The binder covers a surface on a bilaterian calponin-homology (CH) domain-containing protein where a loop, carrying both charged and nonpolar side chains, lies beside a helix. The binder is a nanobody, and both chains are numbered sequentially rather than by an antibody convention. All structures and effects on binding described here are computed, not measured.

Target sequence: MTLGMIWTIILRFAIQDISVEETSAKEGLLLWCQRKTAPYRNVNVQNFHTSWKDGLALCALIHRHRPDLIDYAKLRKDDPIGNLNTAFEVAEKYLDIPKMLDAEDIVNTPKPDEKAIMTYVSCFYHAFAGAELTSTR

Starting nanobody: QVQLVESGGGLVQPGGSLRLSCVASGFPVSLAMMNWFRQAPGKEREFVAGVLGILGITYYADSVKGRFTVSRDDAKNTVYLQMNSLKPEDTGVYYCKRSRYYGYGSLWGQGTQVTVSS

Structure prediction before any mutation:
Amino acid sequence: MTLGMIWTIILRFAIQDISVEETSAKEGLLLWCQRKTAPYRNVNVQNFHTSWKDGLALCALIHRHRPDLIDYAKLRKDDPIGNLNTAFEVAEKYLDIPKMLDAEDIVNTPKPDEKAIMTYVSCFYHAFAGAELTSTR
Amino acid sequence: QVQLVESGGGLVQPGGSLRLSCVASGFPVSLAMMNWFRQAPGKEREFVAGVLGILGITYYADSVKGRFTVSRDDAKNTVYLQMNSLKPEDTGVYYCKRSRYYGYGSLWGQGTQVTVSS
């Protein structure tokens, strides 16, 4: 059973109201992000808005799963636009995740759009967690 | 056979509407990341809209937000792009794409032509 199927089953059994389903999916995605970025001392994911502004959480997610794609040790917290664009370019080229966010918008907005960030981060969950669902052939 | 087949393109006047279809074979769209891209003559292929299958989340390029809607019919294994308030700059070949990661490379359809002209 793949992580994607397990995730769907957990949501369906844990939620008895449609509006609660979205909340549980958000909490589960947040937990996944926290677990995957736990080794990264300069990353502390607590939400789907301000925690993502410096670009290091995205780069850490990529590095955790594909350390060959990002030289994480060279990234600096004081270059959020550079960090975000590194993550966006790598995700598009190597993970087939289209660019859907703008680094300058994220950096210049005090509280970036939570739904937009959660949507983009969900693409990473799919890319890294869902591989077995199509191999039944 | 794993494939994507687009249809529904055509010639339409500015302000008009079209609905594109992408029928998938060999894998469930409900578990995939499915995207629409477009390519105008002389330009590079650009992202338009998509749907993330596990969560059913939809997302859009800024240029089409509020005018285009992506949706999915899991029983027919089909992804749709409803295009409203069409503009001449929406003209191009529209491609359906499944993102790689399910042990296979990315998958593109053949494309369907959309022409917005008065």
């Amino acid at each position: 059973m793949t992580l994607g199927m397990i995730w769907t089953i957990i949501l369906r059994f844990a939620i008895q109201d449609i509006s609660v389903e979205e909340t549980s999916a958000k909490e589960g995605l947040l937990l996944w992000c926290q677990r995957k970025t736990a080794p990264y001392r300069n990353v502390n994911v607590q939400n789907f808005h301000t925690s993502w502004k410096d670009g290091l959480a995205l780069c850490a997610l990529i590095h955790r799963h594909r350390p060959d794609l990002i030289d994480y040790a060279k990234l600096r917290k004081d270059d959020p636009i550079g960090n975000l664009n590194t993550a966006f370019e790598v995700a598009e080229k190597y993970l087939d995740i289209p660019k859907m966010l703008d680094a300058e918008d994220i950096v210049n907005t005090p509280k970036p759009d939570e739904k937009a960030i959660m949507t983009y981060v969900s693409c990473f969950y799919h890319a890294f967690a869902g591989a077995e669902l199509t191999s039944t052939r | 056979q794993v494939q994507l087949v687009e249809s529904g393109g055509g010639l339409v006047q500015p302000g008009g509407s079209l609905r594109l279809s992408c029928v998938a074979s060999g894998f469930p769209v409900s578990l995939a990341m499915m995207n629409w891209f477009r390519q105008a003559p002389g330009k590079e292929r650009e992202f338009v809209a998509g749907v993330l299958g596990i969560l059913g989340i939809t997302y859009y390029a800024d240029s089409v937000k509020g005018r285009f809607t992506v949706s999915r019919d899991d029983a027919k294994n089909t992804v749709y792009l409803q295009m409203n308030s069409l503009k001449p700059e929406d003209t191009g070949v529209y491609y359906c794409k499944r993102s790689r990661y399910y042990g296979y490379g990315s998958l593109w359809g053949q494309g369907t032509q959309v022409t917005v002209s008065s």

Each variant is made from and compared with the baseline, the best design so far.

## Variant 1: Y59L and Y101M

These mutations replace binder Tyr59 in CDR2 and Tyr101 in CDR3, whose contacts are unknown because the starting design cannot be placed reliably on the target. As long as both are included, the binder is predicted to underperform the baseline. Its placement is also uncertain, so contacts offer no explanation, and both tyrosines stay.

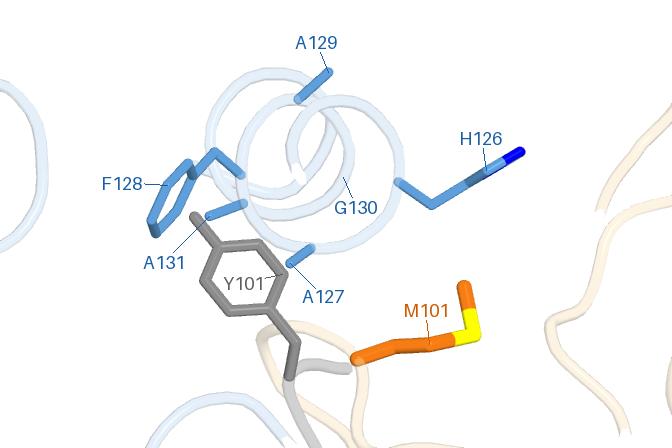
Y101M near target His126 to Ala131, with the old side chain gray, the new one orange and target residues blue. In every panel, a dashed line is a polar contact in that particular model; the text goes by what most predictions agree on, which may be fewer bonds.

## Variant 2: Y102H

Y102H changes binder Tyr102 in CDR3, likewise without known contacts. Under this variant, interaction with the target is predicted to be favoured. A defined complex emerges, with His102 resting against target Ala131. The smaller ring may fit this helical surface more easily, and Y102H is carried forward.

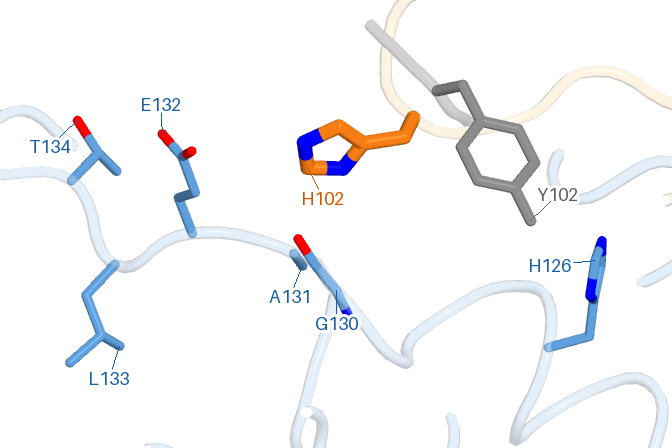
Y102H beside target His126, Gly130 and Ala131.

## Variant 3: Y59F

Y59F removes the hydroxyl from binder Tyr59, which lies against target Met100 and Thr119. Built from the baseline, this variant is modelled as much the weaker binder. It has no reliable placement and is dropped. The hydroxyl appears to matter, although the tyrosine's packing contacts do not show why.

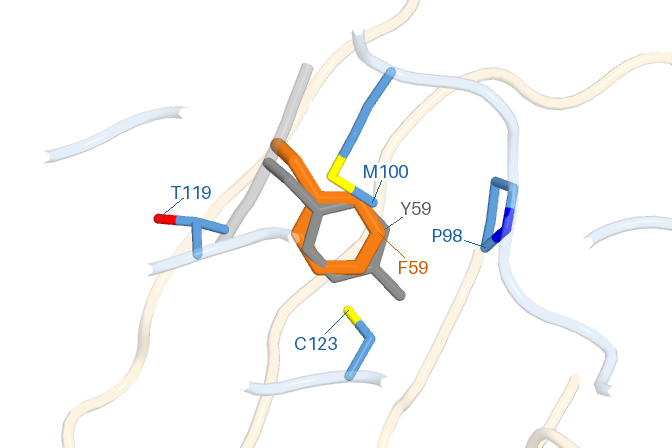
Y59F beside target Pro98, Met100, Thr119 and Cys123.

## Variant 4: A32L and N35Y

Both mutations enlarge binder CDR1 residues: Ala32, which grazes target His126, and Asn35, which grazes target Pro98. The binder with this pair should bind less avidly than the baseline. Its orientation becomes uncertain, and neither change is kept. Crowding at either position is a possible cause.

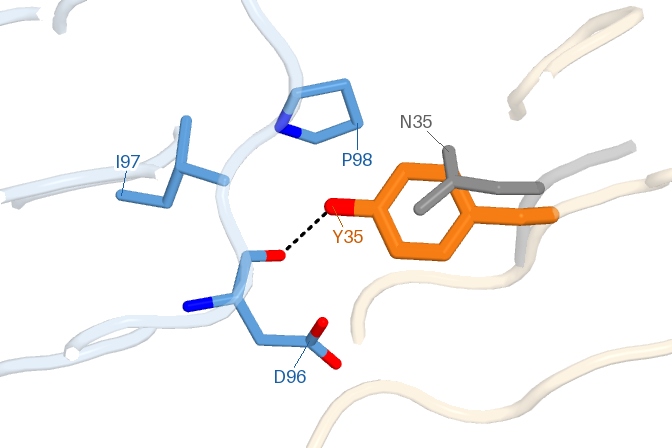
N35Y beside target Asp96, Ile97 and Pro98.

## Variant 5: N35Y and H102K

N35Y again alters the light contact with target Pro98, while H102K replaces the binder histidine against target Ala131. With both included, the binder is expected to fall far short of the baseline. No dependable complex emerges, and the pair is discarded. A flexible, charged lysine may replace the compact ring poorly, but its effect cannot be separated from that of N35Y.

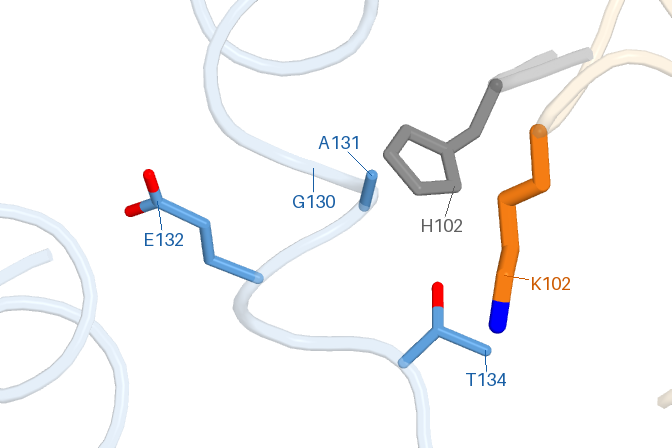
H102K beside target Gly130, Ala131, Glu132 and Thr134.

## Variant 6: L52I

Binder Leu52 in CDR2 nestles against target Ser122, Cys123 and His126, and L52I moves its branch point toward the backbone. Under this variant, the modelled interaction is disfavoured. The new contacts are unresolved, and leucine stays. Since the two residues are isomers, shape probably matters more here than hydrophobicity alone.

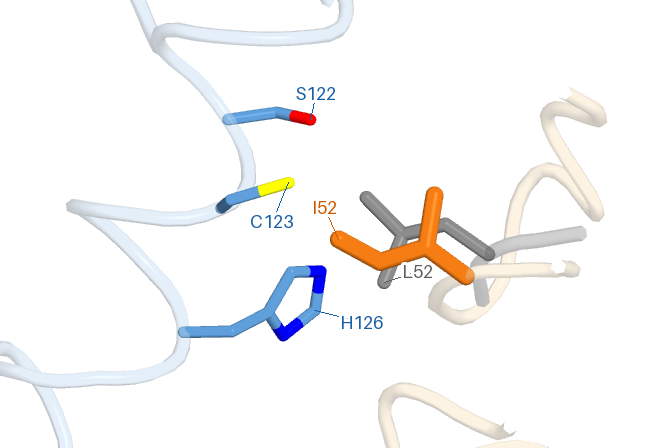
L52I beside target Ser122, Cys123 and His126.

## Variant 7: L52F

L52F puts an aromatic ring where binder Leu52 meets the same helical patch. The resulting design is predicted to be a far weaker binder than the baseline. It lacks a clear orientation and is set aside. The broad, rigid ring may not fit where leucine does.

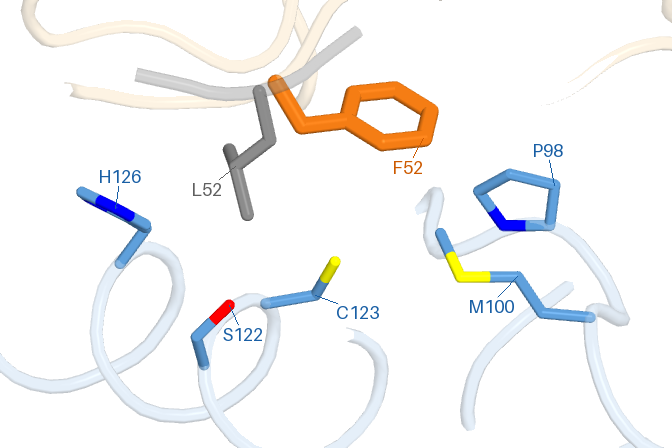
L52F among target Pro98, Met100, Ser122, Cys123 and His126.

## Variant 8: R100I and S106L

These CDR3 mutations replace binder Arg100 and Ser106. Arg100 hydrogen-bonds to the backbone of target Tyr94 and leans on target Asp96, bonding to it through its own backbone, while Ser106 only brushes Asp96. The binder with both mutations should bind far less avidly than the baseline. It cannot be positioned reliably and is dropped. Nonpolar side chains may suit the acidic aspartate's surroundings poorly, though either mutation could be responsible.

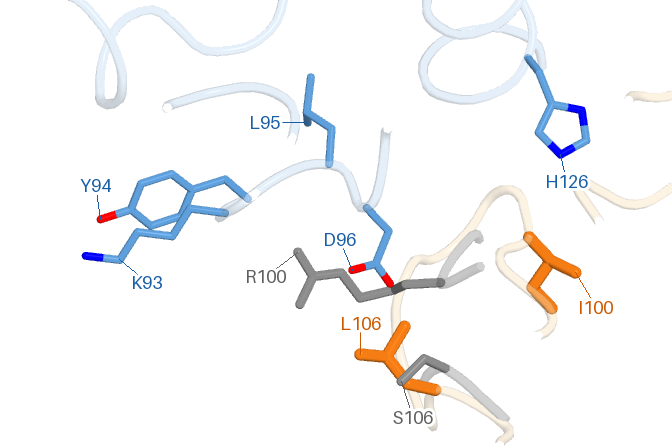
R100I and S106L, laid onto the earlier design's pose, near target Tyr94, Asp96 and His126.

## Variant 9: I54T

I54T substitutes a smaller, polar residue for binder Ile54 in CDR2, which touches target Ile15. As long as it is included, the binder is predicted to outbind the baseline by a wide margin. Thr54 makes no persistent target contact, but binder His102 gains a hydrogen bond to the backbone of target Ala131. Giving up the Ile15 contact may let the nanobody settle better elsewhere, and I54T joins the baseline.

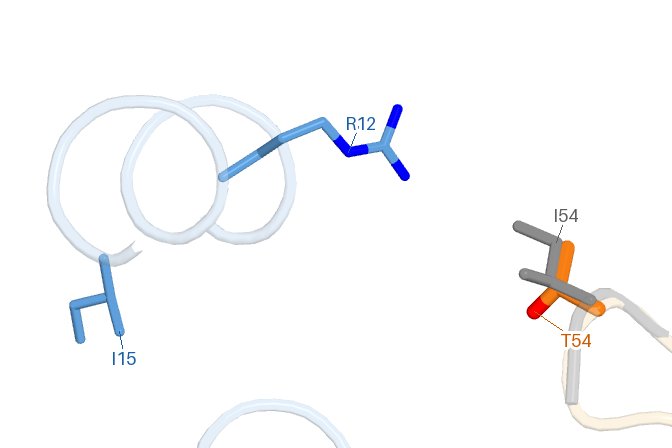
I54T near target Arg12 and Ile15.

## Variant 10: R100H

R100H replaces binder Arg100, which engages target Tyr94 and Asp96 but now also lies near the like charge of target Arg66. Under this variant, binding is computed to be disfavoured. His100 preserves the loop contacts, adds a hydrogen bond to Asp96 and sheds the like-charge pairing. These apparent gains do not explain the outcome, and the baseline stands.

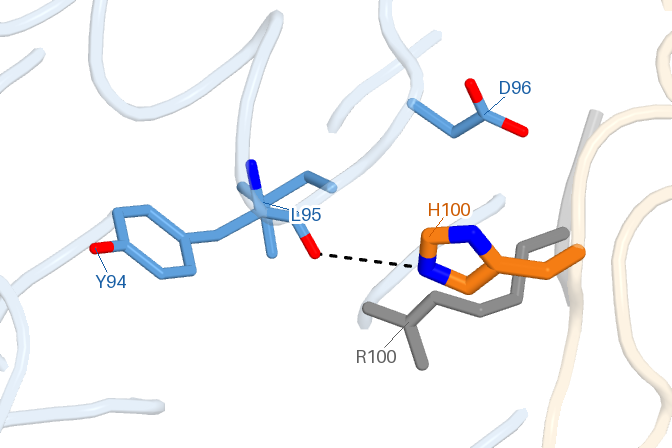
R100H beside target Tyr94, Leu95 and Asp96.

## Variant 11: I57L and R100S

I57L alters binder Ile57 in CDR2, which contacts target Thr119, and R100S shortens the binder arginine beside target Tyr94, Asp96 and Arg66. Built from the baseline, this variant is the stronger predicted binder. Leu57 still meets Thr119. Ser100 loses the Tyr94 bond and the like-charge pairing, keeps the Asp96 contacts and adds a hydrogen bond to that residue.

Histidine offers similar gains yet fares worse, so any benefit from serine may depend on its small size. Leu57 could equally account for the improvement, and both mutations are carried forward.

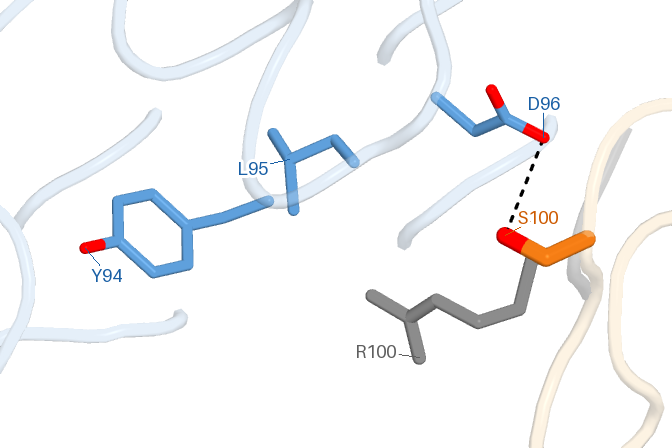
R100S beside target Tyr94, Leu95 and Asp96.

## Variant 12: M33L

M33L changes binder Met33 in CDR1, which touches both Ile97 in the target loop and Cys123 in the target helix. The binder with this mutation should bind much less avidly than the baseline. Its placement is unresolved, and methionine is retained. A flexible, unbranched chain may reach between loop and helix in a way leucine cannot.

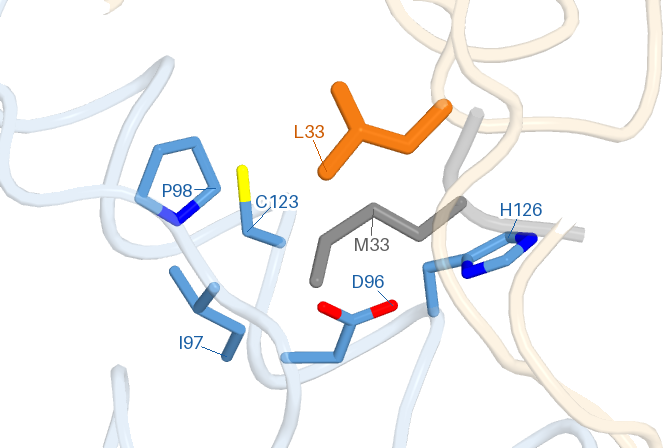
M33L among target Asp96, Ile97, Pro98, Cys123 and His126.

## Variant 13: L52Y

L52Y introduces a phenolic ring where binder Leu52 contacts target Ser122, Cys123 and His126. While it is present, the binder is expected to underperform the baseline severely. No well-defined complex results, and the mutation is dropped. As with phenylalanine, a shape mismatch is plausible.

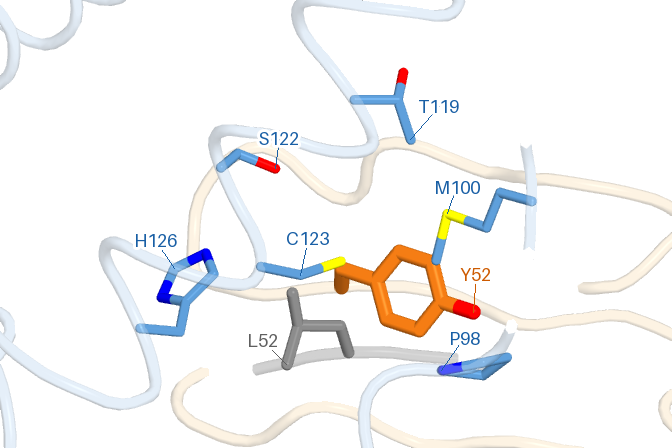
L52Y among target Pro98, Met100, Thr119, Ser122, Cys123 and His126.

## Variant 14: L52T

L52T shortens binder Leu52 at that same helical contact and makes it polar. Under this variant, the predicted interaction is strongly disfavoured. The nanobody shifts, leaving Thr52 only skimming target Thr119, Ser122, Cys123 and His126. Binder Tyr101 loses its packing against target His126, and binder His102 loses its hydrogen bond to the backbone of target Ala127. Leucine is kept: its particular shape seems to fill this patch and help hold CDR3 in place.

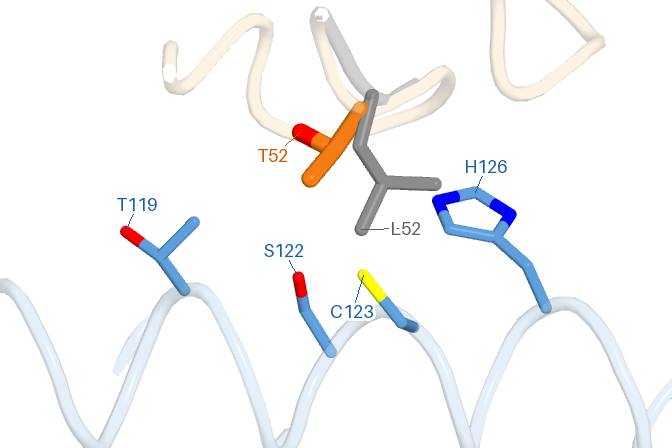
L52T beside target Thr119, Ser122, Cys123 and His126, with the old binder laid onto the new pose.

## Variant 15: K97N

K97N replaces binder Lys97 in CDR3, which forms a salt bridge with target Asp96. Relative to the baseline, this variant is modelled as a much weaker binder. It has no trustworthy placement and is not adopted. The likely cause is that short, neutral asparagine cannot supply the charge pairing.

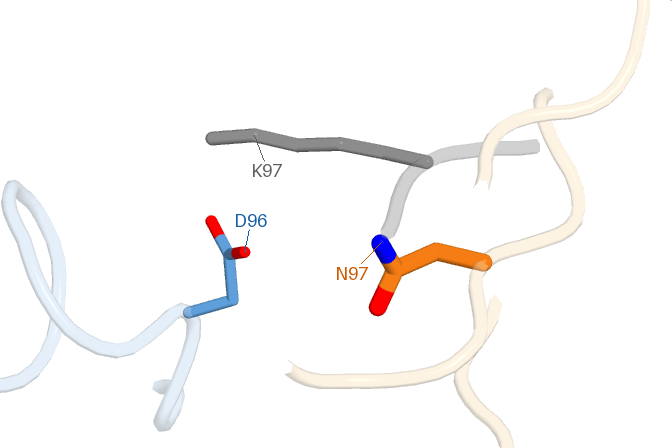
K97N beside target Asp96.

## The resulting design

The best design is variant 11, which carries I54T, I57L, R100S and Y102H. It is predicted to bind far better than the starting nanobody, with moderate confidence in the modelled interface.

Final sequence: QVQLVESGGGLVQPGGSLRLSCVASGFPVSLAMMNWFRQAPGKEREFVAGVLGTLGLTYYADSVKGRFTVSRDDAKNTVYLQMNSLKPEDTGVYYCKRSSYHGYGSLWGQGTQVTVSS

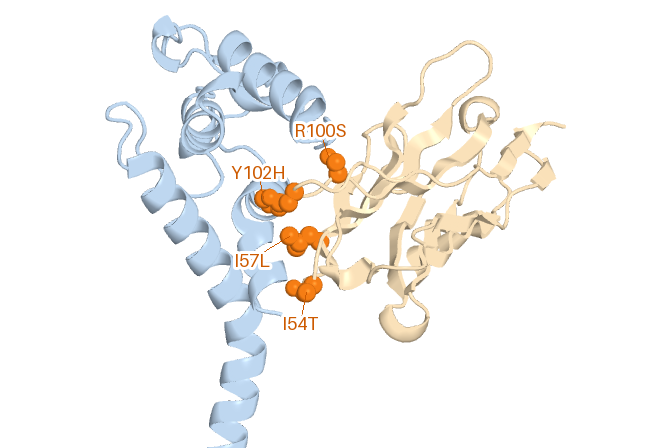
The final complex, with the target pale blue, the binder pale orange and side chains that differ from the start as orange spheres.

## What the predictions favour

At the target loop, the predictions favour charged and polar partners for Asp96: a salt bridge from binder Lys97 and hydrogen bonds from binder Ser99 and Ser100, although the last is tested only together with Leu57. The loop's nonpolar residues meet larger side chains. Binder Phe47 in the framework covers target Pro98, flexible binder Met33 spans target Ile97 and Cys123, and binder Tyr59 spans target Met100 and Thr119.

Along the helix, they favour binder Leu52 against target Ser122, Cys123 and His126, with an aliphatic residue at binder position 57 against target Thr119. Binder Tyr101 covers target His126 and Gly130, while the compact binder His102 hydrogen-bonds to the backbone of target Ala127 and Ala131. At binder position 54, threonine is preferred to isoleucine despite giving up a contact.

The binder changes predicted to be harmful are aromatic or beta-branched residues at 52, leucine at 33, histidine at 100, removal of the Tyr59 hydroxyl and loss of the Lys97 charge. Even conservative mutations can weaken modelled binding where a side chain already fits this surface.